Target, a DUF6922 domain-containing protein from the Parcubacteria group: MAMSKHLKATPSRKIPKELAPLFWSYRTDDLDIEKDRRVITEQTINYGTWAQWQWLARTYGKKMVRDTLSQTPKTAIRPGALTLASLIFDIQ

Starting binder, a nanobody (VHH), numbered sequentially along the chain: QVQLVESGGGLVQAGDSLRLSCAASGRTDSIAIMAWFRQAPGKEREFVAAINRFVDYTYYADSVRGRFTISKDNAKNTVNLRMNSLKSEDTAIYYCAASVHPDIDGLRDESSWNYWGQGTQVTVSS

Backbone model:
Amino acid sequence: MAMSKHLKATPSRKIPKELAPLFWSYRTDDLDIEKDRRVITEQTINYGTWAQWQWLARTYGKKMVRDTLSQTPKTAIRPGALTLASLIFDIQ
Amino acid sequence: QVQLVESGGGLVQAGDSLRLSCAASGRTDSIAIMAWFRQAPGKEREFVAAINRFVDYTYYADSVRGRFTISKDNAKNTVNLRMNSLKSEDTAIYYCAASVHPDIDGLRDESSWNYWGQGTQVTVSS
């Protein structure tokens, strides 16, 4: 059953201010947690602190982070970061 | 917001073993990796070993590989360095360091480490 066209647009979810430094090459006010999941996940895994990785896991859940990284080219993620993320998020 | 305190230093003979300990306090849930550095008289501080908090990954400088063992006790927020087959060249002040980043490209770079202890002296006599 399609969700009806009478649903109102949900307000976009903005990234927390504490994550803004990860996205200096973006207009952070334009980033949406749902629409920009790939960019947010990639930047956080590549450059984030452990606290920011924890935020990523709470926001998307381990399964969605794993799925996003699995669809990401290996060359887009620093090798050491990818190795650790594979263990933490069960990426095969 | 994290404090690191080293212990276990002392005077030993070449060939002896010694165990260093580093206790972390404060916001320790933010710590991802802990390390040991050392500084011999008149030399730059150098990387010795590091251990990841979340996986069993350890890292060693070539000069200590096979002789030193880094280990962790996450429940006590401590990291230990067991130093075997000590040589006079191991004489140094040993520093504990910690990083909030899960992965560090420049383990040997002091700027990669957010917190530092005050150091403990290890002296190895012939």
């Amino acid at each position: 059953m399609a969700m009806s066209k009478h649903l109102k647009a949900t307000p976009s979810r903005k990234i927390p201010k504490e994550l803004a430094p990860l996205f200096w090459s973006y207009r952070t006010d334009d980033l949406d947690i749902e629409k920009d999941r790939r960019v947010i996940t990639e930047q956080t895994i590549n450059y984030g602190t452990w606290a920011q990785w924890q935020w990523l896991a709470r926001t998307y859940g381990k399964k969605m982070v794993r799925d996003t990284l699995s669809q990401t080219p290996k060359t887009a993620i620093r090798p050491g970061a990818l190795t650790l993320a594979s263990l933490i998020f069960d990426i095969q | 917001q994290v404090q690191l305190v080293e212990s276990g230093g002392g005077l030993v003979q070449a060939g002896d073993s010694l165990r260093l300990s580093c206790a972390a306090s404060g916001r320790t849930d933010s710590i991802a990796i802990m390390a040991w550095f050392r500084q011999a008289p008149g030399k730059e501080r150098e990387f010795v070993a590091a251990i990841n908090r979340f996986v069993d990954y350890t890292y060693y400088a070539d000069s200590v590989r096979g002789r030193f063992t880094i280990s962790k006790d996450n429940a006590k927020n401590t990291v230990n360095l067991r130093m075997n087959s000590l040589k006079s060249e191991d004489t140094a002040i040993y520093y504990c360091a910690a990083s909030v980043h899960p992965d560090i490209d420049g383990l040997r770079d002091e700027s990669s480490w957010n917190y530092w202890g005050q150091g403990t002296q290890v002296t190895v006599s012939s």

The site is a largely helical patch around the target's W50 and L84, flanked by loop residues G48, T49 and R78. The binder's A32 (CDR1), F54 (CDR2) and V100 through P102 (CDR3) gather around the target's T49 and W50. Its V55 and Y57 lie against the target's L87, and its D103 and D105 form salt bridges with the target's R78. All structures and binding outcomes here come from computation, and none has been measured. Each step is compared with the reference, the best design up to that point.

The predicted binding call for D29R/F54Y/Y57K/P102D is a large loss. The variant has no reliable pose. It puts charges where Y57 meets the target's T83, L84 and L87 and where P102 meets T49, W50 and W53. Burying charge on these mostly nonpolar surfaces is plausibly costly, though no mutation can be singled out.

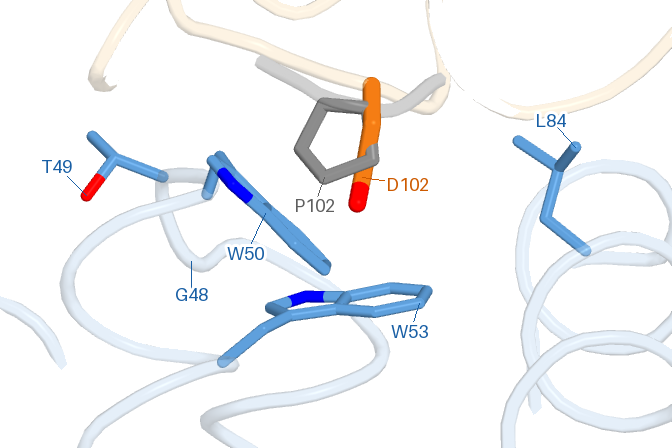
P102D, overlaid on the earlier design's pose near target T49, W50 and W53, with the old side chain gray, the new one orange and target residues blue. Here and below, any dashes link polar atoms that lie close in one sampled model; some don't hold up in repeat predictions, and the text doesn't count them.

Set against the reference, the P102V variant is predicted to bind far more weakly. The model cannot place it with confidence. Valine is nonpolar too, so proline's ring shape or its restraint on the backbone probably matters beside the target's W50 and W53.

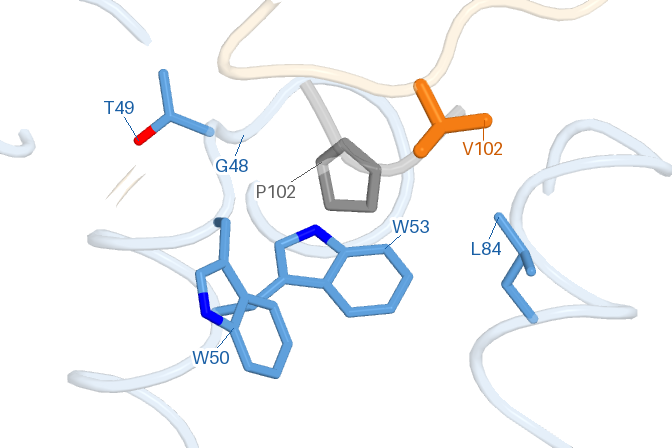
P102V, overlaid on the earlier design's pose, with target T49, W50 and W53.

With D103T in place, the modelled binder engages the target less well. D103 pairs with the target's R78 and hydrogen-bonds to the backbone of A81. The variant's pose is uncertain, but neutral threonine cannot form that salt bridge, a likely reason for the loss.

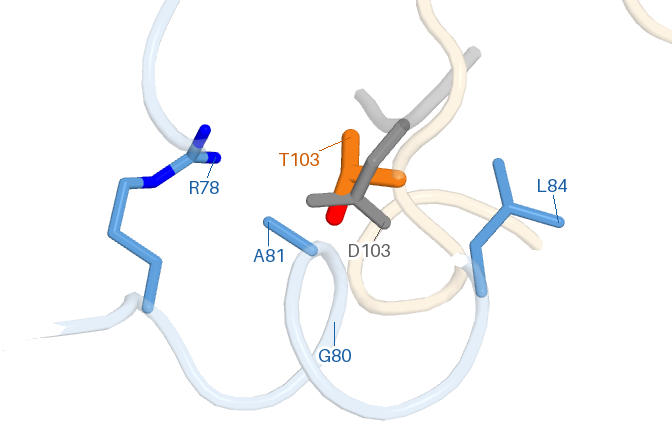
D103T with target R78, G80, A81 and L84.

As a result of I104V, predicted affinity rises. Neither side chain at this CDR3 position holds a steady contact with the target here, so the contacts do not explain the gain. The variant becomes the reference.

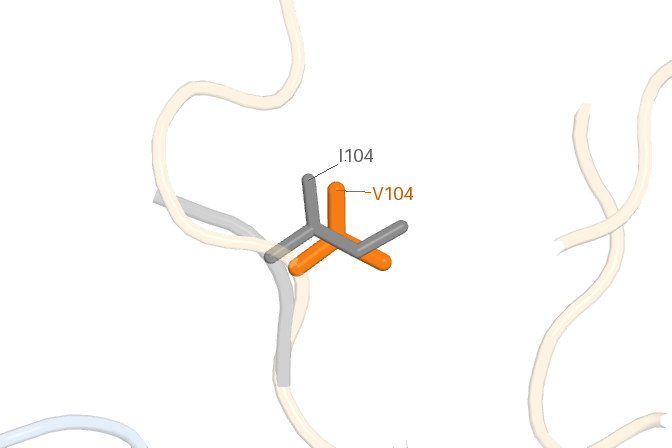
I104V, with no target residue close enough to draw.

For the Y57R/D105W variant, computed binding strength shrinks sharply. No dependable pose emerges. A charge replaces the ring lying on the target's T83 and L87, and a bulky indole replaces an aspartate that now only grazes R78. Either could be responsible.

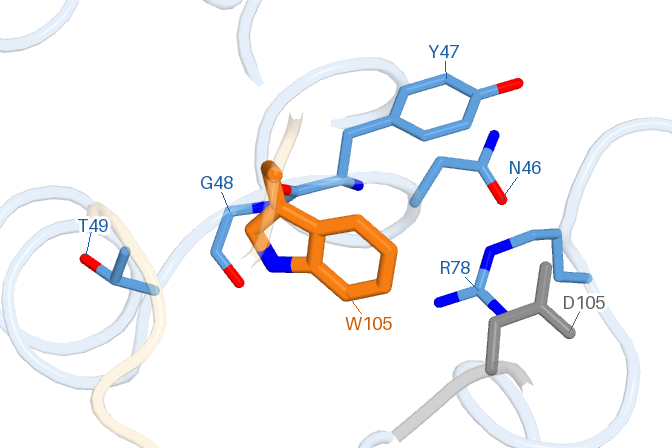
D105W, overlaid on the earlier design's pose, with target Y47, T49 and R78.

H101T/D103Y is expected to make the binder far less potent. The complex is not modelled with confidence. H101 rests on the target's T49, while D103 supplies the salt bridge to R78. Losing that carboxylate again fits the D103T result, although H101T may add to the damage.

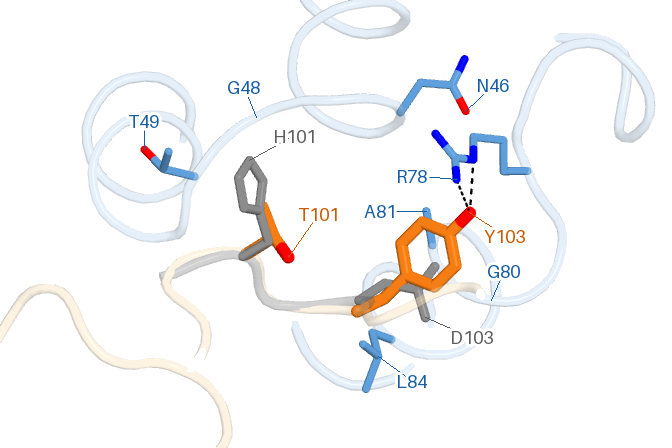
H101T/D103Y with target T49, R78, G80 and A81.

The predicted binding call for D29S/S30D/N52F/H101Y is a large gain. In CDR2, F52 settles against the target's L84, which asparagine only brushed, and Y101 covers the target's G48 as well as T49. The binder's residues 29 and 30 remain marginal contacts near the target's W50. Added aromatic packing is a plausible cause, but this step does not separate the mutations. All four carry forward in the new reference.

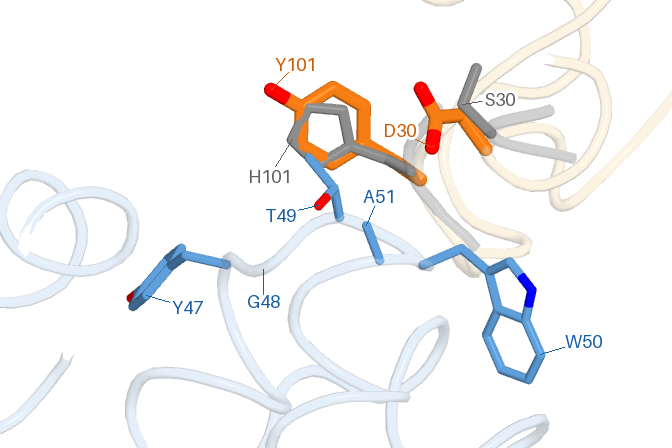
H101Y and S30D with target G48, T49, W50 and A51.

Compared with the reference, the F54Y/V55L/V100I/P102I variant has far inferior predicted binding. Y54 and I100 keep their predecessors' contacts, but L55 loses the target's L87, and I102 trades T49 for L84. The binder's Y57 and V104 also lose the target's T83, and V104 loses a backbone hydrogen bond to G80. The larger side chains may together disturb a close fit.

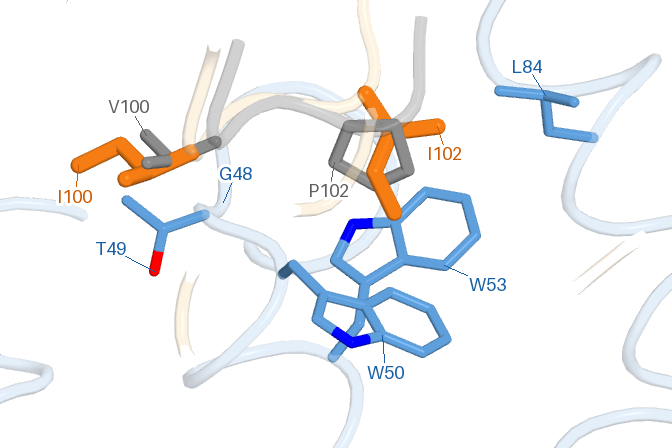
P102I and V100I with target T49, W50, W53 and L84.

With A32E/V55I/Y57N/P102Q in place, the target is predicted to be engaged far less well. The pose is unresolved. Polar side chains replace A32 and P102, both against the target's W50, and Y57 beside L84 and L87. This likely suits the hydrophobic patch poorly, though losing proline could be enough by itself.

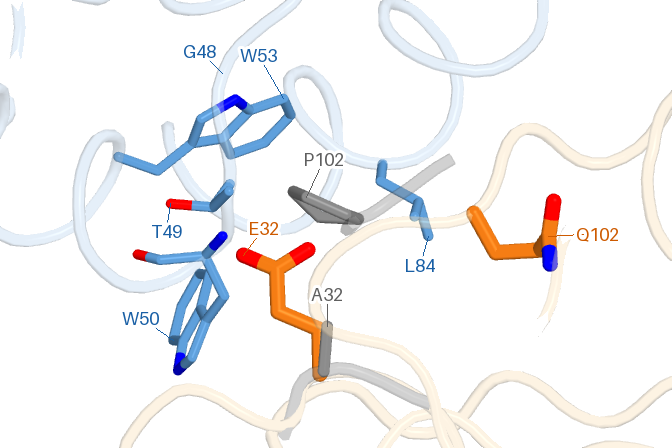
P102Q and A32E, overlaid on the earlier design's pose, with target T49, W50 and W53.

As a result of S29I/F54V/Y101P/P102G, much of the computed affinity is lost. No trustworthy pose is found. The variant gives up the rings of F54, Y101 and P102, which cover the target's G48 through W50, and shifting the proline by one position may also reshape CDR3.

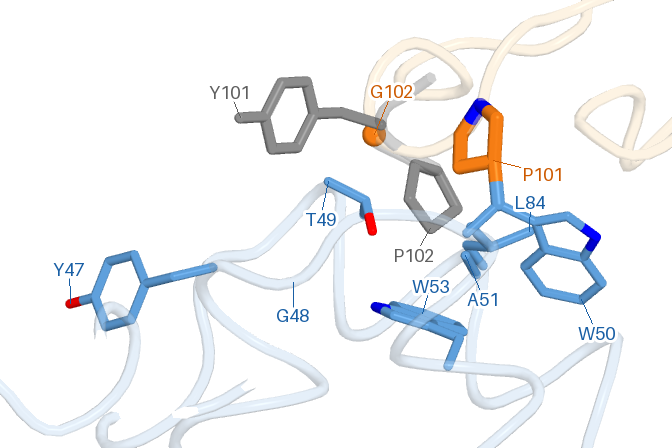
P102G and Y101P with target G48, T49, W50 and W53.

For the D30S/Y101H variant, predicted binding weakens. Both mutations restore starting residues. H101 hydrogen-bonds to the backbone of the target's G48 where tyrosine lay against it, and S30 loses a faint contact with the target's A51. At least one of D30 and Y101 therefore appears to help, with Y101 the more closely engaged.

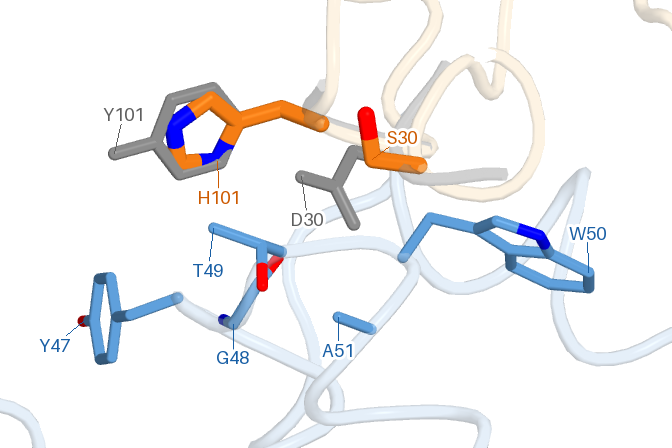
Y101H and D30S with target G48, T49, W50 and A51.

F52Y/V100I is predicted to leave the binder less potent. Both positions keep their contacts, including the backbone hydrogen bond from residue 100 to the target's W50. Elsewhere, the binder's V55 loses the target's I88, and V104 loses T83 and its hydrogen bond to G80. The extra hydroxyl or methyl group may nudge the loops out of position.

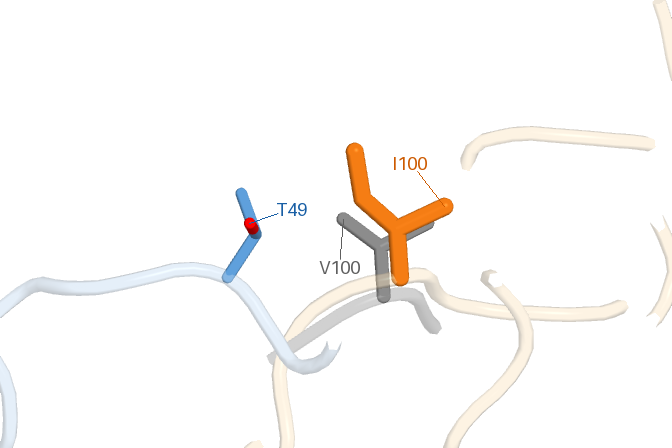
V100I with target T49.

The predicted binding call for D105K is essentially no change. Lysine still touches the target's G80 but gives up the hydrogen bond there and the salt bridge to R78. The binder's Y57 loses the target's T83, while S29 gains a backbone hydrogen bond to Q54. Tolerance of a charge reversal suggests that this salt bridge is dispensable. The reference keeps D105.

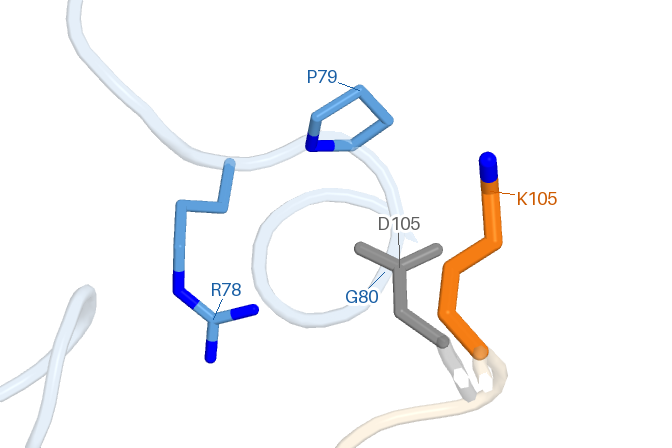
D105K with target R78, P79 and G80.

Set against the reference, the I33A/S112G variant shows superior modelled binding. Neither position, in CDR1 and CDR3 respectively, steadily touches the target before or after. The binder's S29 gains the hydrogen bond to the target's Q54, while Y57 loses T83 and L87 and D105 loses its salt bridge. These shifts do not readily explain the gain, which may be indirect. Both mutations enter the reference.

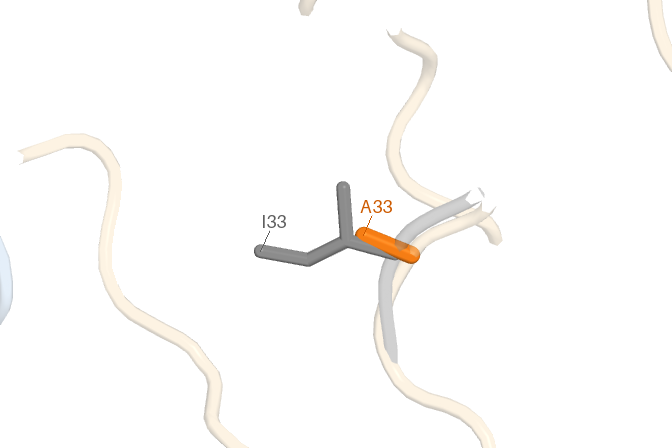
I33A, with no target residue close enough to draw.

With P102V/V104I in place, predicted engagement of the target is far worse. V102 exchanges the target's T49 for L84. I104 keeps valine's side-chain contacts with G80, T83 and L84 but loses the backbone hydrogen bond to G80. The binder's D105 regains its salt bridge without rescuing the variant. Both mutations go against earlier results, so both may contribute.

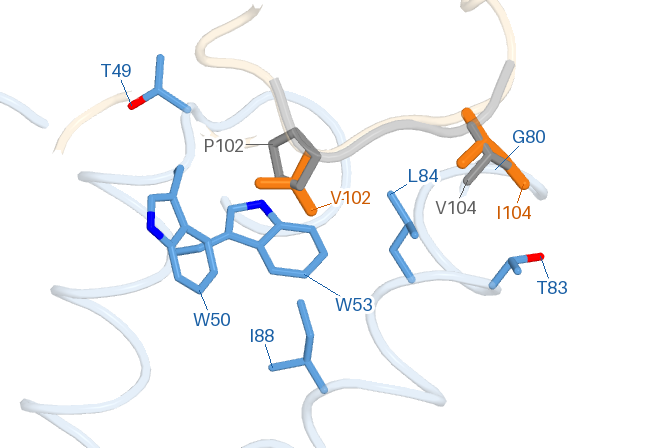
P102V/V104I with target T49, W50, G80 and L84.

As a result of P102V alone, computed affinity falls steeply. Valine still reaches the target's W50 and W53 but again swaps T49 for L84. The binder's Y101 loses the target's G48, although Y57 regains T83. Proline seems to hold this part of CDR3 against the target's loop, consistent with the poor showing of every variant that replaces it.

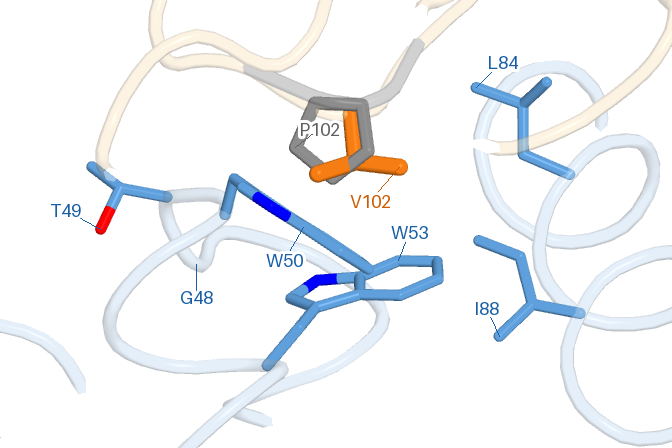
P102V with target G48, T49, W50, W53 and L84.

For the S29D variant, predicted binding strength persists at about the same level. The backbone hydrogen bond to the target's Q54 gives way to glancing contacts with W50 and Q54, so it appears to contribute little. The reference keeps S29.

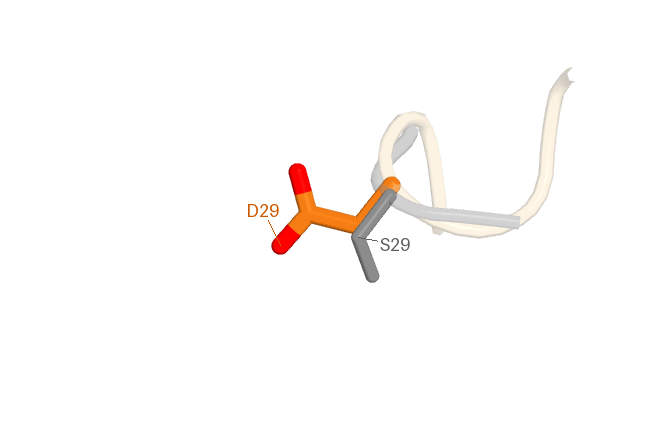
S29D, with no target residue close enough to draw.

The best design carries D29S/S30D/I33A/N52F/H101Y/I104V/S112G. It has a confidently modelled interface and is predicted to bind far better than the start.

Final sequence: QVQLVESGGGLVQAGDSLRLSCAASGRTSDIAAMAWFRQAPGKEREFVAAIFRFVDYTYYADSVRGRFTISKDNAKNTVNLRMNSLKSEDTAIYYCAASVYPDVDGLRDESGWNYWGQGTQVTVSS

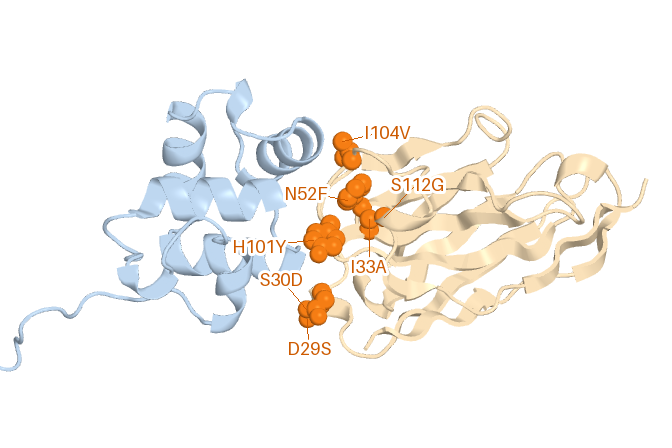
The final complex, target in pale blue and binder in pale orange, with side chains that differ from the start as orange spheres.

The predictions favor a binder whose CDR3 runs closely from the target's T49 and W50 across to R78 and G80. The clearest preferences are proline at 102, against the target's T49, W50 and W53, and aspartate at 103, paired with R78. Valine is preferred to isoleucine at 104, and in the final model it bonds backbone to backbone with the target's G80, as V100 does with W50.

Around this core, the favored design uses nonpolar and aromatic side chains: A32 and F54 on the target's W50, F52 on L84, V55 on L87 and I88, and Y101 over G48 and T49. These, like the gain from the smaller A33 and G112, are supported only by combined mutations. Binder positions 29 and 105 tolerate the charge changes tested singly. The predictions argue against replacing P102 or D103 and, less firmly, against adding charge over the hydrophobic patch or enlarging F52 and V100.